# Side-chain replacements in a minibinder against an NlpC/P60 protein

The target is an NlpC/P60 domain-containing protein from Alphaproteobacteria.

Target sequence: MTDRRSLRSNGRVADRSLKGQVEAESFVEPQRHRVRWPVAAIYAGSTGVNKDRELAFGEGFEVLGTEGTRLFGYATRDGYVGYVDRDALAPYSLVPTHRVIAPTYWHSEPRLKCGYEPTPMPIGARVAVATTHRDHCDWAEIDLPAADTEDTGSAVYVPMPHLMPLDPLATDPVTEAERYLGVPYLWAGNSGFGIDCSGLVQAACLACGIACPGDSDQQATELGVALPEDAPLQRNDLIFWKRHVAWVVGDGRILHANARDMAVAYEDMKAAIDRIAVSDGPVTGQRRLALG

Starting minibinder sequence: SELRRRLLELVRRFNPEIIEVSYAVSYDPFSGWYRYRVVGLRRDGRAVNFAGKLESDDPDDVIKAARLKLLFSPLEPYDGEFPPELED

All structures and binding outcomes described here are computed predictions, not measurements.

Trial 1. Glu55→Met, in a binder loop, is predicted to improve binding. Both residues lie against the target's Gly115 and form a backbone hydrogen bond with it, while elsewhere the binder's Phe72 gains contact with target Leu144 and its Lys69 loses a salt bridge to target Glu117. The local contacts do not explain the gain, although an uncharged side chain may be easier to hold against the target. Met55 is carried forward.

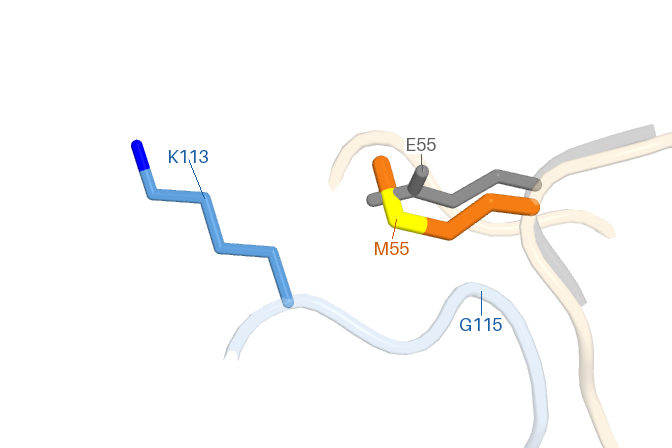
Glu55→Met near target Lys113 and Gly115, with the old side chain in gray, the new one in orange and target residues in blue. The close-ups each come from a single predicted structure, whose polar contacts are dashed; the text follows the consensus of the predictions, so the two can differ.

Trial 2. Lys53→Glu, in the binder's third strand, leaves the modelled interaction about as strong as in the best design so far. Lysine rests against the target's Glu117; glutamate gives up that packing but keeps the hydrogen bonds involving the backbone. The tolerance of a charge reversal beside an acidic residue suggests that the main chain does most of the work here. Lys53 stays.

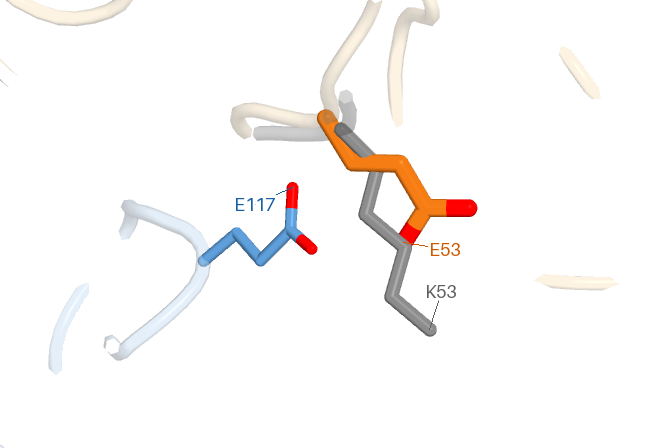
Lys53→Glu beside target Glu117.

Trial 3. With Met55→Gln, predicted binding is essentially unchanged. Glutamine keeps the loop's packing and backbone hydrogen bond with target Gly115. Since a polar amide serves about as well as methionine, the gain in trial 1 more plausibly comes from removing a negative charge than from adding a hydrophobic group. Met55 is retained.

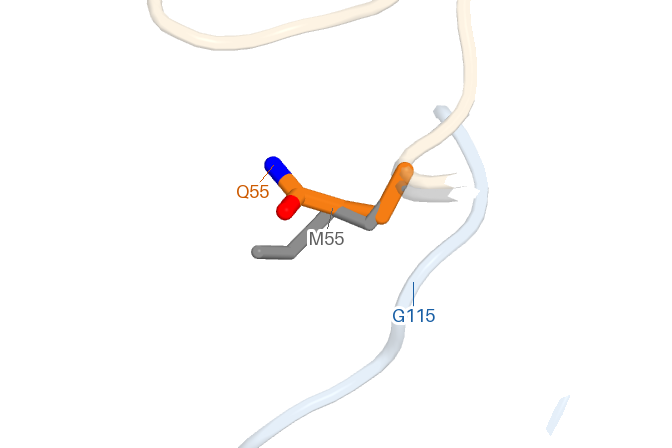
Met55→Gln beside target Gly115.

Trial 4. The modelled interaction gets much weaker with Arg6→Phe/Leu68→Glu. Arg6, in the binder's first helix, has no lasting contact with the target, whereas Leu68, in the second helix, sits against target Ser108 and Val156. The variant cannot be placed reliably on the target, so its contacts are unknown. Burying a carboxylate beside a valine is a likely cost, but the two replacements are not tested separately. Neither is kept.

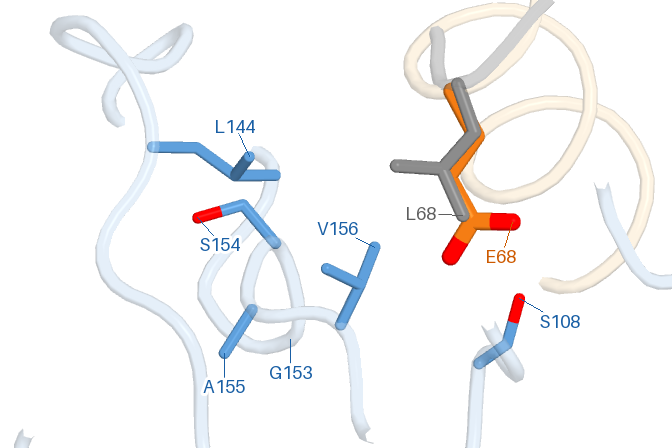
Leu68→Glu, with the variant laid onto the earlier design's pose, near target Ser108, Leu144, Ser154 and Val156.

Trial 5. Phe14→Tyr/Leu71→Gln makes little difference to predicted binding. In the first helix, tyrosine lies against target Arg36 just as phenylalanine does. In the second, glutamine loses leucine's contact with target Leu144 but preserves the backbone hydrogen bond to Arg36. Leucine's packing may therefore contribute little, although the paired change could mask an effect. The best design so far stands.

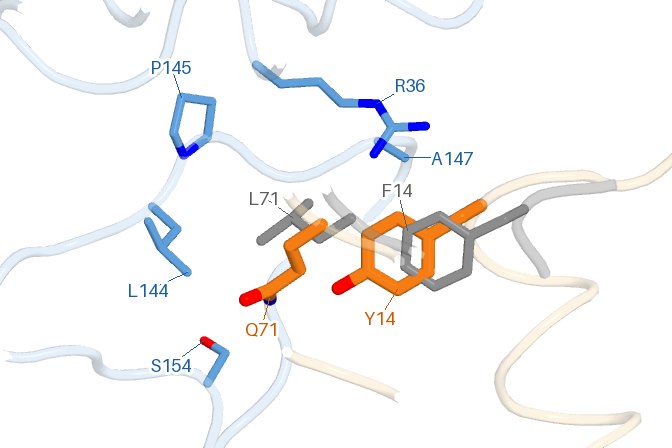
Phe14→Tyr/Leu71→Gln near target Arg36, Leu144, Pro145 and Ala147.

Trial 6. Leu54→Val is predicted to have little effect on binding. This third-strand position meets the ring of target Tyr116, and the shorter valine still reaches it. Either aliphatic side chain appears to supply enough nonpolar surface, and Leu54 remains.

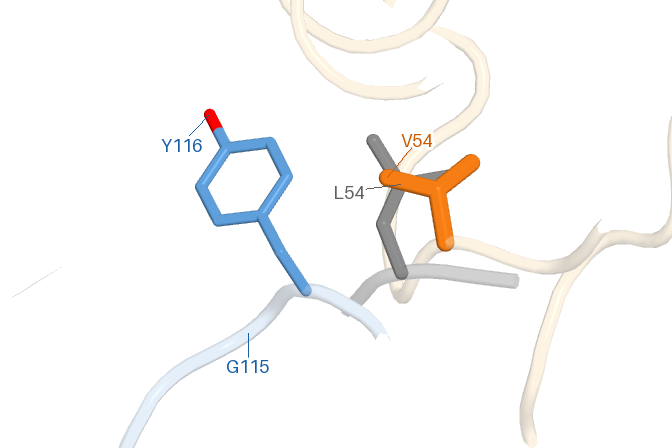
Leu54→Val beside target Gly115 and Tyr116.

Trial 7. The modelled interaction holds roughly steady with Leu10→Ile/Leu68→Phe. Position 10, in the first helix, makes no persistent target contact with either side chain. Phe68 keeps leucine's contacts with target Ser108 and Val156 and extends to Trp106, His107 and Pro118, while the binder's Arg67 switches its salt bridge from target Asp151 to Glu150. There is apparently room for a ring at position 68, but the broader contact brings no net predicted gain, and the pair is set aside.

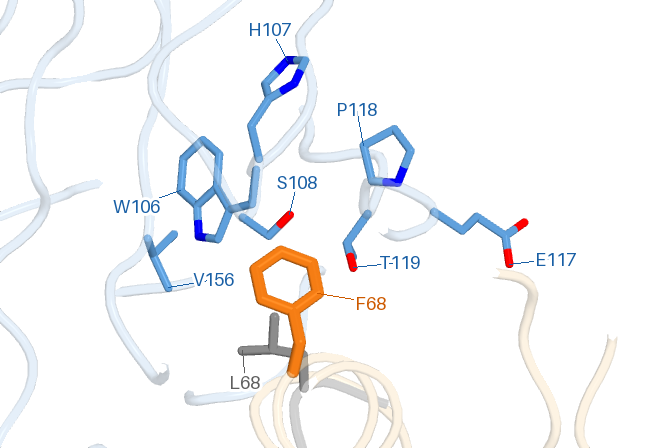
Leu68→Phe among target Trp106, His107, Ser108, Pro118 and Val156.

Trial 8. Arg42→Glu neither improves nor impairs predicted binding appreciably. Neither side chain at this second-strand position engages the target steadily, which probably explains why reversing the charge matters so little. Arg42 stays.

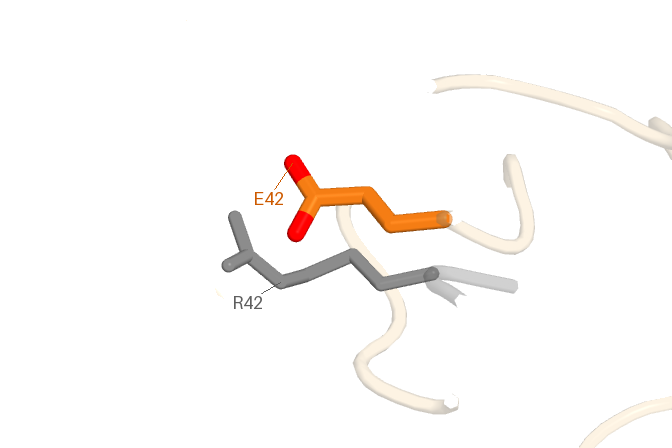
Arg42→Glu, with no target residue close enough to be drawn.

Trial 9. Phe72→Ile leaves predicted binding about where it was. From the second helix, phenylalanine fills a largely hydrophobic pocket formed by target Pro38, Phe57, Trp106, Thr119, Met121, Leu144 and Val156. Isoleucine reaches only Phe57, Trp106 and Thr119. The contacts do not explain why so much packing can be spared, though a nonpolar group against the aromatic walls may be sufficient. Phe72 is retained.

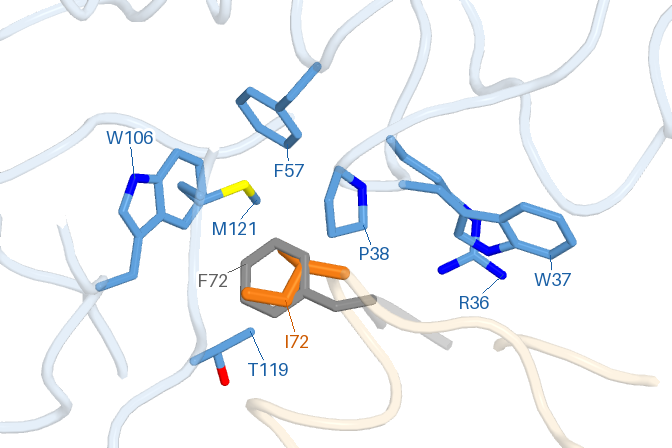
Phe72→Ile among target Pro38, Phe57, Trp106, Thr119 and Met121.

Trial 10. No clear change in predicted binding follows Glu9→Asp/Leu10→Ile, both in the first helix. Glu9 lies near the like-charged target Glu150, and the shorter aspartate no longer comes close. Position 10 again stays clear of the target. Any repulsion relieved seems minor, and the replacements are not adopted.

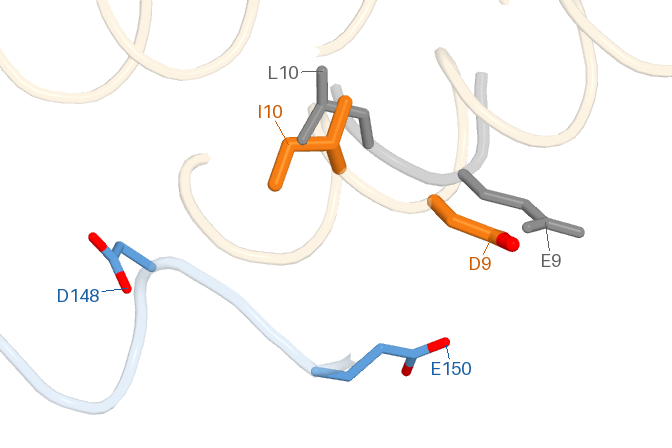
Glu9→Asp/Leu10→Ile near target Asp148 and Glu150.

Trial 11. Phe72→Tyr is predicted to impair binding. The ring still meets target Phe57, Trp106, Met121 and Val156, but loses Pro38, Thr119 and Leu144. The binder's neighboring Leu68 and Leu71 also lose contact with target Val156 and Leu144, respectively. Because the smaller isoleucine is tolerated despite reduced packing, the likely difficulty is the added hydroxyl, which needs both space and a hydrogen-bonding partner. Phe72 stays.

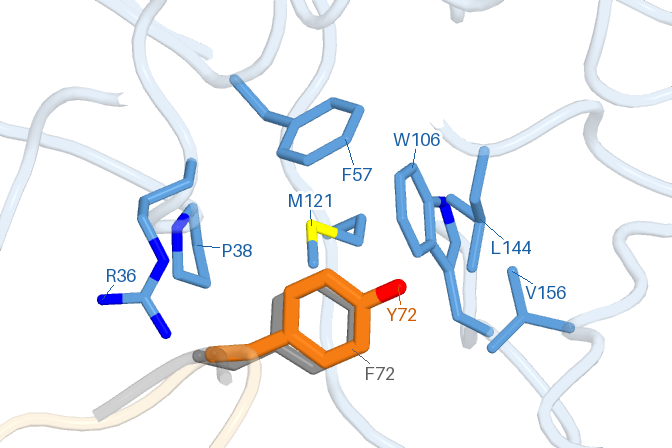
Phe72→Tyr among target Pro38, Phe57, Trp106, Met121, Leu144 and Val156.

Trial 12. The modelled interaction gets stronger with Leu71→Phe. Phenylalanine preserves the backbone hydrogen bond to target Arg36 and the contact with Leu144, and adds packing against Arg36 and Pro145. The salt bridge from binder Lys69 to target Glu117 also returns, although it does so in several neutral trials too. A flat ring suits arginine and proline surfaces, and probably covers an area that neither leucine nor glutamine exploits. Phe71 joins Met55 in the best design so far.

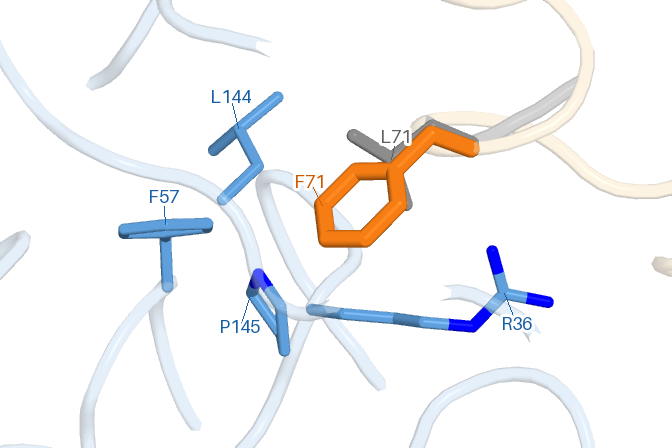
Leu71→Phe near target Arg36, Phe57, Leu144 and Pro145.

Trial 13. With Leu54→Phe, the modelled interaction gets weaker. The new ring still touches target Tyr116, but binder Asp61 loses its hydrogen bond to that tyrosine, and binder Lys53 loses its backbone pairing with target Glu117. Given that leucine and valine both fit, the bulkier ring probably disturbs the seating of this target loop. Leu54 is kept.

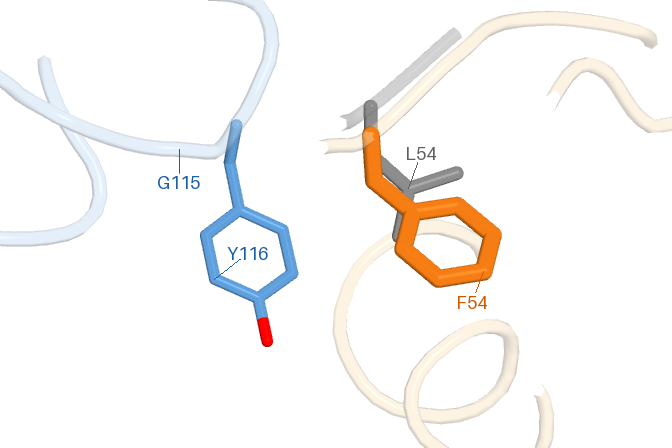
Leu54→Phe beside target Gly115 and Tyr116.

Trial 14. Leu68→Val/Ser73→Trp is predicted to improve binding. Valine maintains leucine's contact with target Val156. In the loop after the second helix, Ser73 only grazes target Trp37, whereas tryptophan lies against Pro38 and Pro120. Proline rings are good partners for an indole, making this new surface a plausible source of the gain, but neither replacement is tested alone. Both are carried forward.

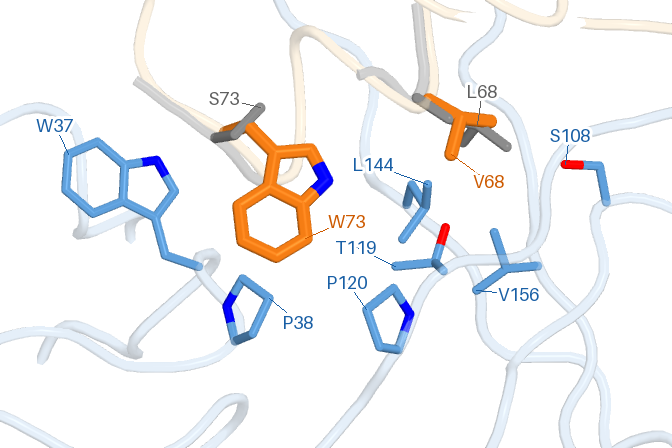
Leu68→Val/Ser73→Trp near target Trp37, Pro38, Pro120 and Val156.

Trial 15. Predicted binding falls sharply with Asp61→Tyr/Phe72→Val. At position 61, in the second helix, tyrosine trades aspartate's hydrogen bond to target Tyr116 for one to Glu109, while packing against Gly115 and Tyr116. The binder's Trp33 and Leu54 lose contact with Gly115 and Tyr116, respectively. In the pocket, Val72 reaches only target Pro38 and Trp106. Crowding at the loop, an underfilled pocket or both could be responsible, and the pair is dropped.

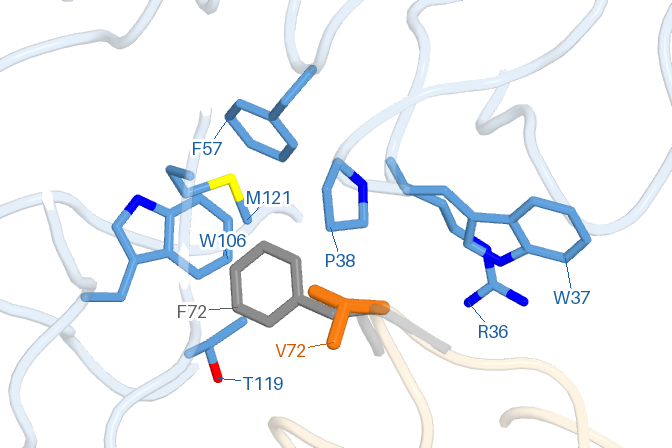
Phe72→Val among target Pro38, Phe57, Trp106, Thr119 and Met121.

Trial 16. Phe72→Tyr, now in a design containing Val68, Phe71 and Trp73, is predicted to impair binding severely. This time tyrosine keeps all of phenylalanine's pocket partners, while small losses appear elsewhere, including a hydrogen bond from binder Lys53 to target Glu117. The packing alone does not account for the drop. As in trial 11, a hydroxyl poorly accommodated in nonpolar surroundings is a reasonable explanation, and Phe72 remains.

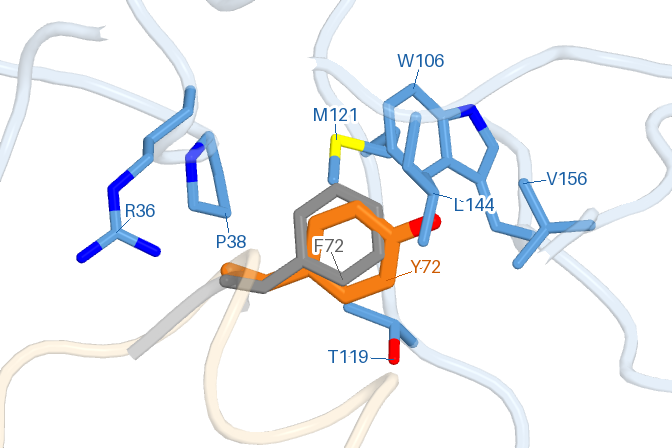
Phe72→Tyr among target Pro38, Trp106, Thr119, Met121, Leu144 and Val156.

Trial 17. Lys53→Glu/Ala65→Gly makes the modelled interaction far weaker. Glu53 again keeps the backbone-mediated hydrogen bonds with target Glu117 and loses the packing. Ala65, in the second helix, presses its methyl group against target Tyr116, which glycine scarcely reaches, and binder Val68 also loses contact with target Val156. Lys53→Glu alone is neutral in trial 2, so suspicion falls on glycine, which removes packing and tends to destabilize helices. That earlier test uses a different background, however, so a joint effect remains possible. Neither replacement is kept.

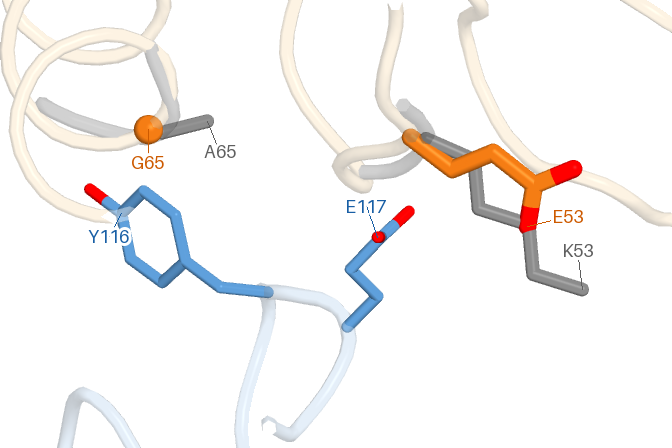
Lys53→Glu/Ala65→Gly beside target Tyr116 and Glu117.

The best design overall comes from trial 14 and carries Glu55→Met/Leu68→Val/Leu71→Phe/Ser73→Trp. It is predicted to bind much more strongly than the starting design, and its interface is modelled with confidence.

Final minibinder sequence: SELRRRLLELVRRFNPEIIEVSYAVSYDPFSGWYRYRVVGLRRDGRAVNFAGKLMSDDPDDVIKAARVKLFFWPLEPYDGEFPPELED

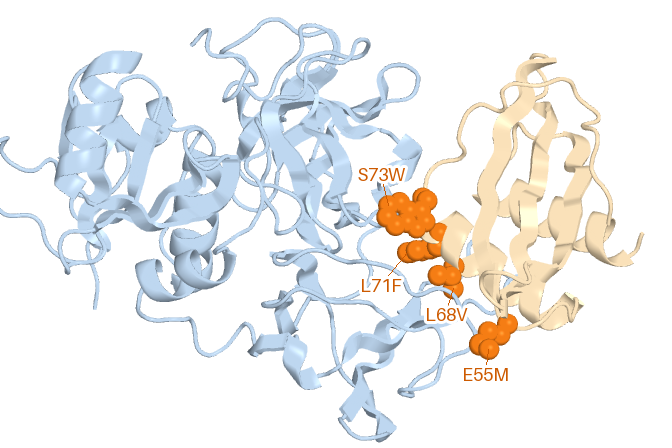
The final complex, with the target in pale blue, the binder in pale orange and the side chains that differ from the start as orange spheres.

The predictions favor a binder that covers two neighboring regions of this target. One is the hydrophobic pocket around target Phe57, Trp106 and Met121, together with its rim. Binder position 72 needs a nonpolar side chain there, either phenylalanine or, in the one background tested, isoleucine. Phenylalanine at 71 covers target Arg36, Leu144 and Pro145, while the backbone at 70 and 71 forms hydrogen bonds with Arg36. Tryptophan at 73, against target Pro38 and Pro120, is favored in combination with valine at 68, a position where nonpolar side chains of several sizes sit against target Val156.

The other region is the target loop from Gly115 to Glu117, which pairs with the binder's backbone at 53 and 55. The predictions favor an uncharged residue at 55 and a close fit around target Tyr116, supplied by binder Trp33, leucine or valine at 54, a hydrogen-bonding Asp61, and Ala65. Salt bridges from binder Arg13 and Arg67 to target Asp151, and from Lys69 to Glu117, complete the modelled interface, although these positions are never varied.

The clearest things to avoid are tyrosine at 72 and phenylalanine at 54. Glutamate at 68, glycine at 65, tyrosine at 61 and valine at 72 also deserve caution, though each is seen only as part of a pair predicted to impair binding heavily.